The chemical problem at this site is that nonpolar and charged groups sit side by side. A binder has to cover a tryptophan and several aliphatic side chains on a mostly helical surface while accommodating the acids, amides and arginine around them. The target was a tetratricopeptide repeat protein from Chloroflexota, and the binder was a nanobody (VHH). Every structure and binding effect here was computed by a predictive model, and none was measured.

Target sequence: MYDSNLTHEEREKFIRLCQAAQASVRAGNLTEARLYYRVAVQLHPYSSSVWLALAKIASTVADQQVALENVLSINPRHPEARQLLADLMTSGGSSPA

Starting nanobody: QVQLVESGGGLVQPGGSLRLSCAASRSISILRIMGWYRQAPGKERESVASHDGFGSTKYADSVKGRFTISRDNAKNTVYLQMNSLKPEDTAVYYCTTENPVRRERSWGQGTQVTVSS

Predicted structure:
């Protein structure tokens, strides 16, 4: 889904935030990674890939659920998000990560 | 199902201040937007302020500079500090929580704010 409302500067910032978040994940700095991804979704809220990344590193069940629901709102057939949300709803809310 | 309960409304003279509180019955994801709407008699419900959990705020032009939204995620509470109140601010004020992608909102029952001499 293309978002034509992003300026060139906003898209460049979004890419840099995602790259910083990914580097933070690789370094094990999940608190930083979440902060970078959260700013990224402020700029581009219709990025299913960033919501999925947030779901995978979520520190609470509530955050994981919201992020997965957002992936599915953008891409209803996303197979990983469907499975993760189904697992979350049947497991009674075990903490992710 | 989260329940949102507003408090702090009342009668105040023009130029006065009120602080509204909205308590959630359970933890609200930091990824959700919290906000305030109001509805004056005979008018449509309108957005007053919103807070995205990370410090980004938005305000209606009519309240900018006079109202401040704040959010305490640890207490599952959002606040609206209302200063320099005007008769035009008279309304029922509703607390909301909203998913930023799905745009579905949950609403509180409202609290009356009346600004009158």
């Amino acid at each position: 889904m293309y978002d034509s409302n992003l300026t060139h500067e906003e898209r460049e910032k979004f890419i840099r935030l995602c790259q910083a978040a990914q580097a933070s994940v690789r370094a094990g700095n999940l608190t930083e990674a979440r902060l970078y991804y959260r700013v990224a979704v402020q700029l581009h809220p219709y990025s299913s890939s960033v919501w999925l990344a947030l779901a995978k590193i979520a520190s609470t069940v509530a955050d994981q659920q919201v992020a997965l629901e957002n992936v599915l709102s953008i891409n209803p057939r996303h197979p990983e998000a469907r499975q993760l949300l189904a697992d979350l709803m049947t497991s009674g809310g075990s903490s992710p990560a | 199902q989260v329940q949102l309960v507003e408090s702090g409304g009342g009668l105040v003279q023009p130029g006065g201040s009120l602080r509204l509180s909205c308590a959630a019955s359970r933890s609200i994801s930091i990824l959700r937007i919290m906000g305030w709407y109001r509805q004056a008699p005979g008018k449509e419900r309108e957005s007053v302020a919103s807070h995205d959990g990370f410090g980004s705020t938005k305000y209606a032009d009519s309240v900018k500079g006079r109202f401040t939204i704040s959010r305490d995620n640890a207490k599952n509470t959002v606040y609206l500090q209302m200063n320099s109140l005007k008769p035009e601010d008279t309304a029922v004020y509703y607390c909301t929580t909203e998913n930023p992608v799905r745009r579905e909102r949950s609403w509180g029952q409202g609290t009356q704010v009346t600004v009158s001499s």

Numbering is sequential along each chain, with no antibody scheme applied.

### Design 1: D52N

Asp52 in the binder's CDR2 hydrogen-bonded to target Gln42. With D52N the design ranked better, and the edit was carried forward. Asn52 made the same bond, so the benefit may have come from shedding a charge that was costly to desolvate.

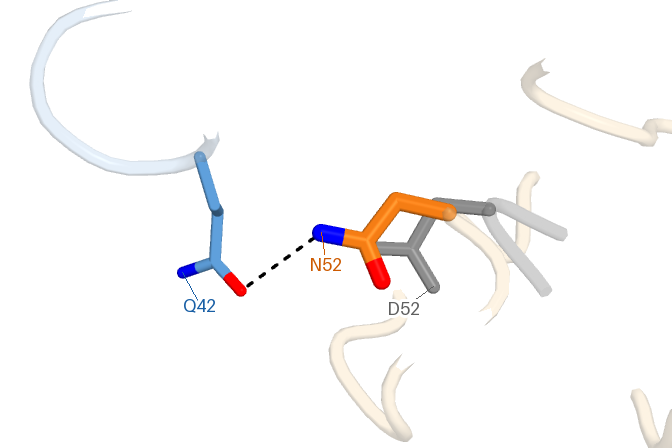
D52N beside target Gln42, with the old side chain in gray, the new one in orange and the target in blue. Dashes in these pictures mark polar contacts in a single prediction; the discussion ignores those that don't recur across predictions.

### Design 2: S27M

S27M replaced a CDR1 serine that had no consistent contact with the target. It ranked far worse than the best design so far and was dropped. The model could not place the binder reliably, and the contacts offered no explanation.

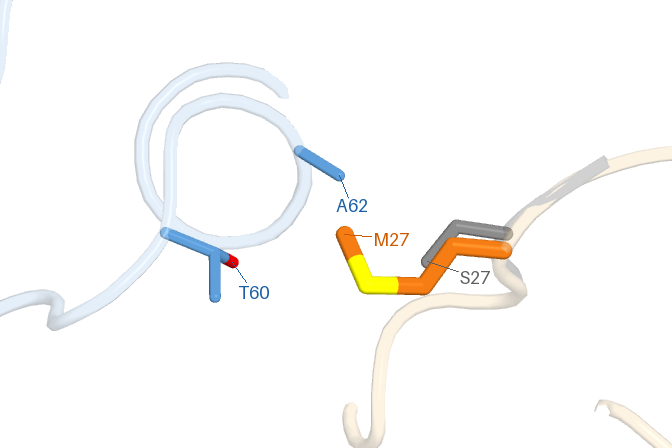
S27M overlaid on the earlier pose, with target Thr60 and Ala62.

### Design 3: R103L

Binder Arg103 in CDR3 only grazed target Tyr46. R103L was predicted to weaken binding greatly, and no dependable complex emerged. So light a contact hardly explains this, though the arginine may have supported the loop's shape.

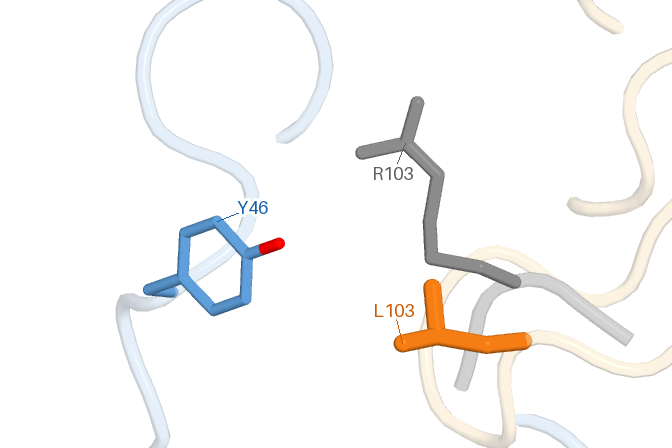
R103L overlaid on the earlier pose, with target Tyr46.

### Design 4: R102L

R102L removed a CDR3 arginine that lay against target Glu69 and Ser73 and formed a salt bridge with the glutamate. The design ranked worse. Leucine kept only the Ser73 contact, and binder Ser29 stopped packing against target Asp63. Losing the charge pair was the likeliest cause.

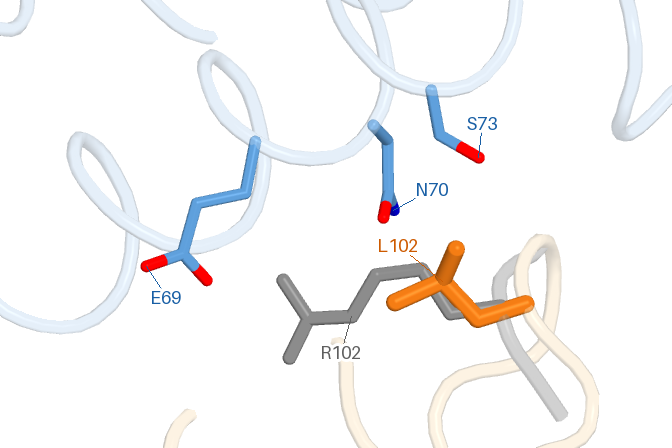
R102L with target Glu69, Asn70 and Ser73.

### Design 5: F54R

Phe54 in CDR2 rested against target Arg38. F54R was expected to reduce affinity sharply. The binder's placement became uncertain, plausibly because the edit brought one positive charge up to another.

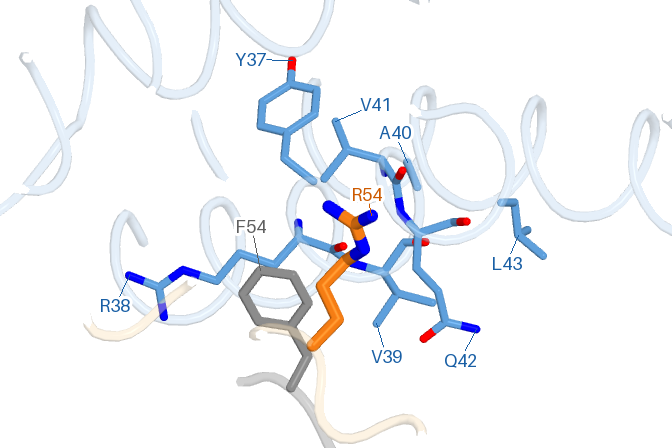
F54R overlaid on the earlier pose, with target residues including Arg38 and Gln42.

### Design 6: R102Y

R102Y put an aromatic ring in place of the arginine that touched target Ser73 and paired with Glu69. This ranked far worse, with no convincing binding mode. Like leucine, tyrosine cannot form the salt bridge, and its rigid bulk may have added a fitting problem.

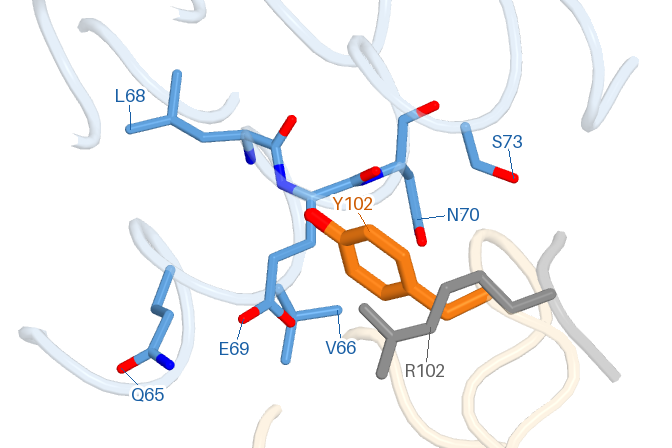
R102Y overlaid on the earlier pose, with target residues including Glu69, Asn70 and Ser73.

### Design 7: S29W

Ser29 in CDR1 nestled against target Ala62, Asp63 and Val66, hydrogen-bonding to the aspartate. S29W was predicted to impair binding severely. The modelled complex was unreliable, probably because an indole could neither fit that space nor reproduce the hydroxyl's bond.

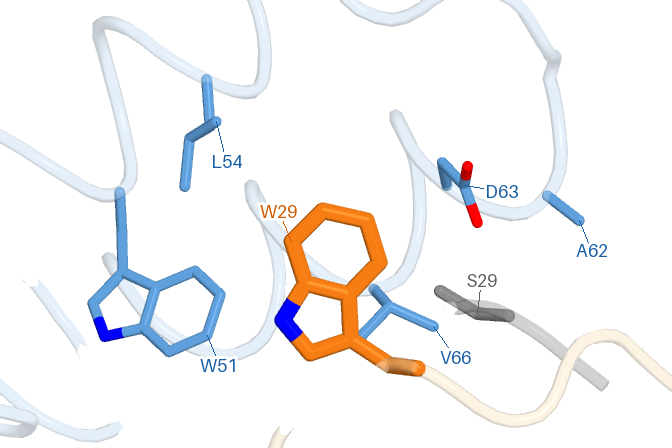
S29W with target Trp51, Leu54, Ala62, Asp63 and Val66.

### Design 8: L31D

Leu31 in CDR1 sat among target Trp51, Asp63, Val66 and Ala67. The L31D design ranked worse and had no well-defined pose. A carboxylate would likely be poorly solvated in this largely nonpolar patch, and repelled by Asp63.

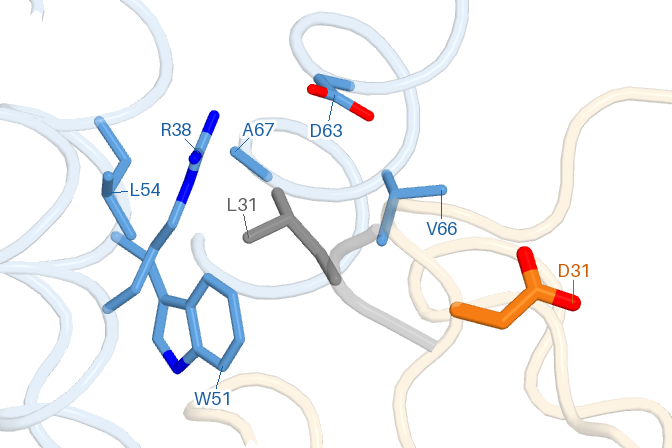
L31D overlaid on the earlier pose, with target residues including Trp51, Asp63 and Val66.

### Design 9: L31K

L31K placed a positive charge where the same leucine met target Trp51, Asp63, Val66 and Ala67. It was expected to reduce affinity greatly, and the model found no trustworthy arrangement. Any pairing with Asp63 apparently could not repay the cost of burying a charge.

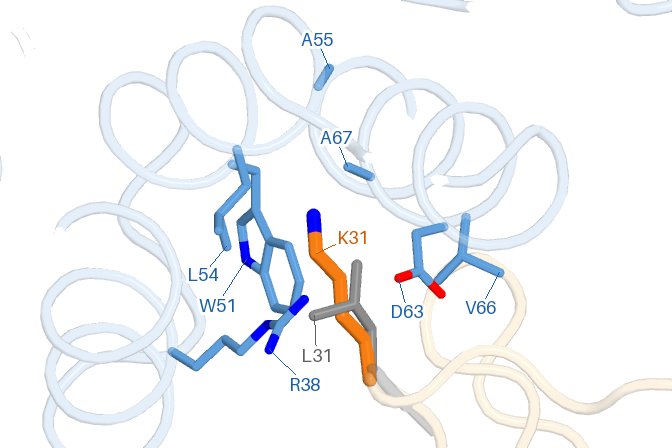
L31K overlaid on the earlier pose, with target residues including Arg38, Trp51 and Asp63.

### Design 10: R103N

R103N swapped the arginine that brushed target Tyr46 for a small polar amide. The result ranked far worse and could not be positioned with confidence. Since both a nonpolar and a polar replacement fared badly, arginine's charge or length may matter in a way the contacts did not reveal.

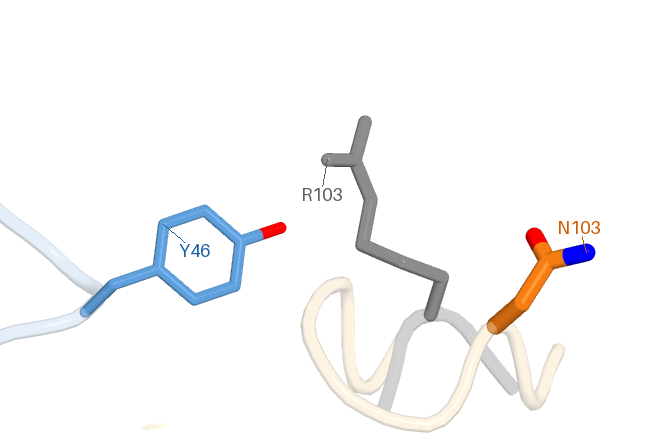
R103N overlaid on the earlier pose, with target Tyr46.

### Design 11: L31F

L31F introduced an aromatic ring at the leucine touching target Trp51, Asp63, Val66 and Ala67. It was predicted to strengthen binding greatly and joined D52N in the best design so far.

Phe31 kept Trp51, Asp63 and Val66, and reached target Leu54 in place of Ala67. In CDR3, Val101 gained target Pro45 while Pro100 lost Trp51. The larger, flat side chain probably filled the nonpolar patch beside the tryptophan more completely.

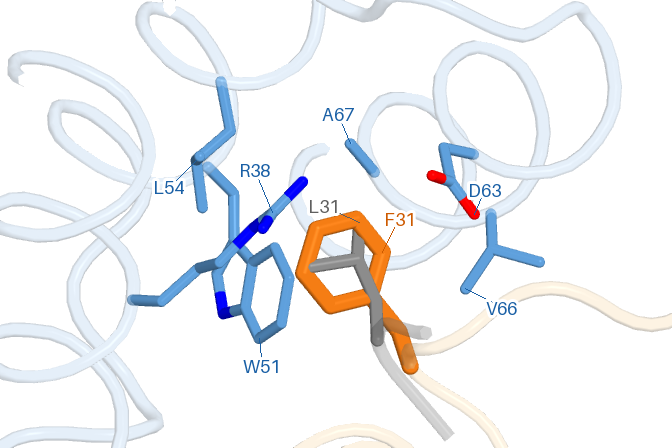
L31F with target residues including Trp51, Leu54, Asp63 and Val66.

### Design 12: F31I

F31I exchanged the ring lying against target Trp51, Leu54, Asp63 and Val66 for a branched aliphatic group. It ranked far worse than the best design so far, leaving the pose in doubt. Hydrophobicity alone seemed insufficient, as isoleucine lacks the ring's reach and shape.

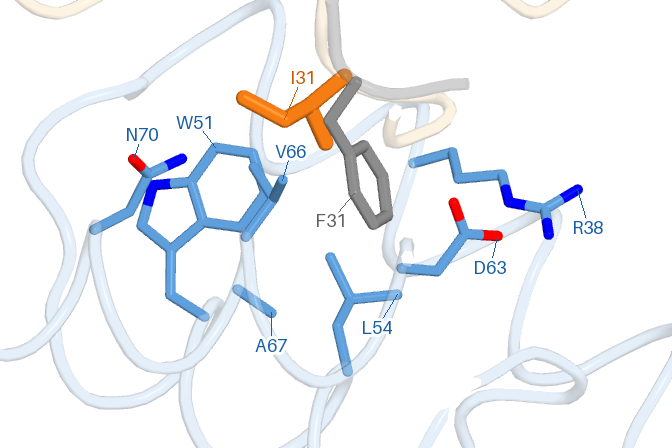
F31I overlaid on the earlier pose, with target residues including Trp51, Leu54 and Val66.

### Design 13: S29Y

Binder Ser29 still touched target Ala62 and Val66 and hydrogen-bonded to Asp63. S29Y was predicted to weaken binding substantially, and no reliable complex resulted. Tyrosine has a hydroxyl too, but presumably holds it too far out on too large a group.

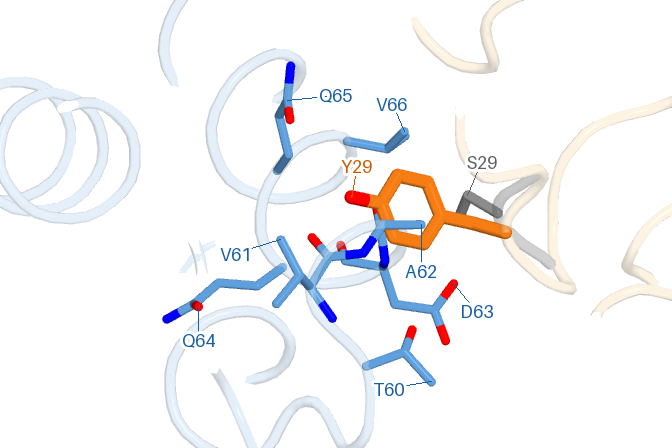
S29Y overlaid on the earlier pose, with target residues Thr60 through Val66.

### Design 14: S29A

S29A removed only the hydroxyl through which that serine bonded to target Asp63. The design ranked far worse, with an uncertain placement. Crowding cannot explain a loss with alanine, so the hydrogen bond itself was probably important.

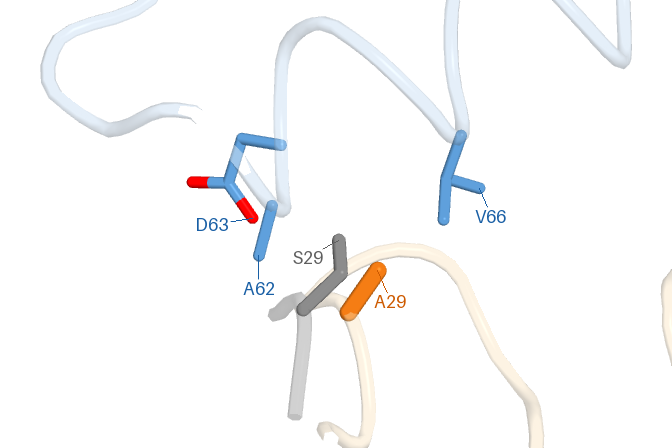
S29A with target Ala62, Asp63 and Val66.

### Design 15: F54K

In the best design so far, binder Phe54 lay against target Arg38 and Gln42. F54K was predicted to impair binding. Lysine still touched Arg38, bringing like charges close, and lost Gln42. Together with F54R, this suggested that a positive charge suits the spot less well than a neutral ring.

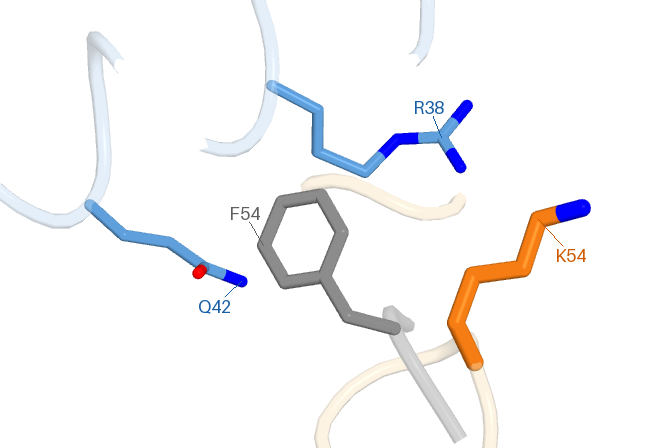
F54K with target Arg38 and Gln42.

### Design 16: V101A

Val101 in CDR3 contacted target Pro45, Tyr46, Trp51, Asn70 and Ile74. Trimming it with V101A was expected to reduce affinity greatly. Alanine retained only Trp51 and Asn70, likely leaving a nonpolar hollow underfilled.

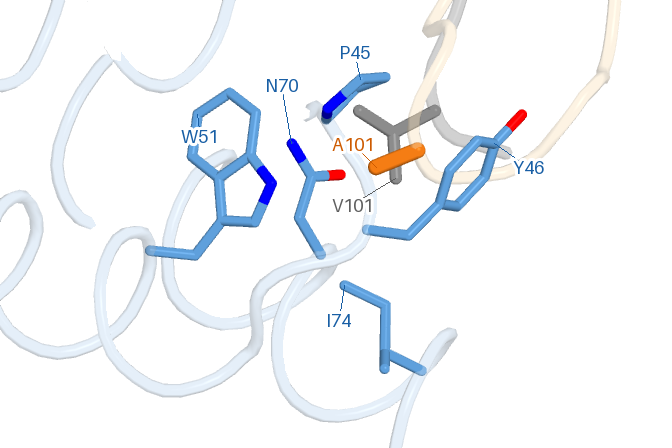
V101A with target Pro45, Tyr46, Trp51, Asn70 and Ile74.

### Design 17: N99S

N99S shortened a CDR3 residue that hydrogen-bonded to target Asn70. It ranked far worse, although serine kept that bond.

Elsewhere, binder Val101 lost target Pro45 and Trp51, and binder Arg102 lost its salt bridge to target Glu69. Binder Arg32 took over that pairing and touched target Val66, while binder Phe31 gained target Ala67. Asparagine may therefore have held CDR3 in a position that the new contacts could not make up for.

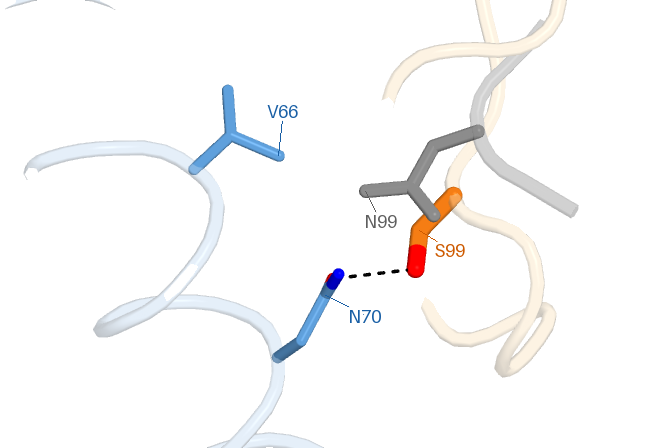
N99S with target Val66 and Asn70.

### Design 18: S27M

S27M was made again, now in a binder carrying Phe31, where Ser27 lightly brushed target Ala62. It was predicted to improve binding and was kept.

Met27 lay against target Thr60 and Ala62, binder Arg32 gained target Val66, and binder Val101 lost target Pro45. Only L31F separated this sequence from Design 2, so the ring may have settled CDR1 where methionine could make useful contact. An edit's effect can reverse with its background.

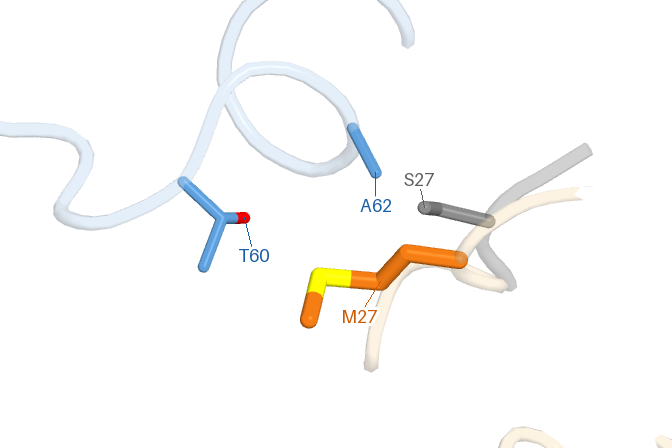
S27M with target Thr60 and Ala62.

### The best design and what this target wants

Design 18, combining S27M, L31F and D52N, was the best overall. It ranked far better than the start and had a confidently predicted interface.

Final sequence: QVQLVESGGGLVQPGGSLRLSCAASRMISIFRIMGWYRQAPGKERESVASHNGFGSTKYADSVKGRFTISRDNAKNTVYLQMNSLKPEDTAVYYCTTENPVRRERSWGQGTQVTVSS

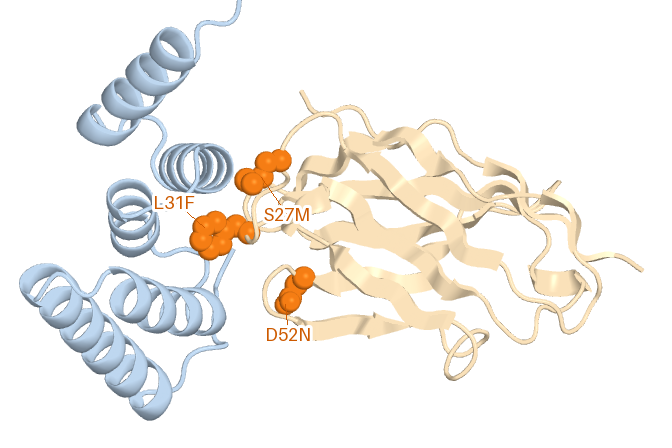
The whole final complex, with the target in pale blue, the binder in pale orange and the side chains that differ from the start as orange spheres.

In CDR1, the predictions favored phenylalanine at position 31 against target Trp51, Leu54 and Val66, and serine at 29 bonding to target Asp63, which also formed a hydrogen bond with the backbone of binder Ile30. Methionine at 27 helped only once Phe31 was present.

In CDR3, they favored Asn99 at target Asn70, Val101 among target Tyr46, Trp51 and Ile74, and Arg102 paired with target Glu69. Arg103 was also preferred, for unclear reasons. In CDR2, they favored a neutral ring at 54 against target Arg38 and Gln42, and asparagine over aspartate at 52, although its bond to Gln42 was not among the final contacts.

The predictions argued against a charge or isoleucine at 31, a positive charge at 54, added bulk or a missing hydroxyl at 29, shorter side chains at 99 or 101, and giving up the arginine at 102 or 103.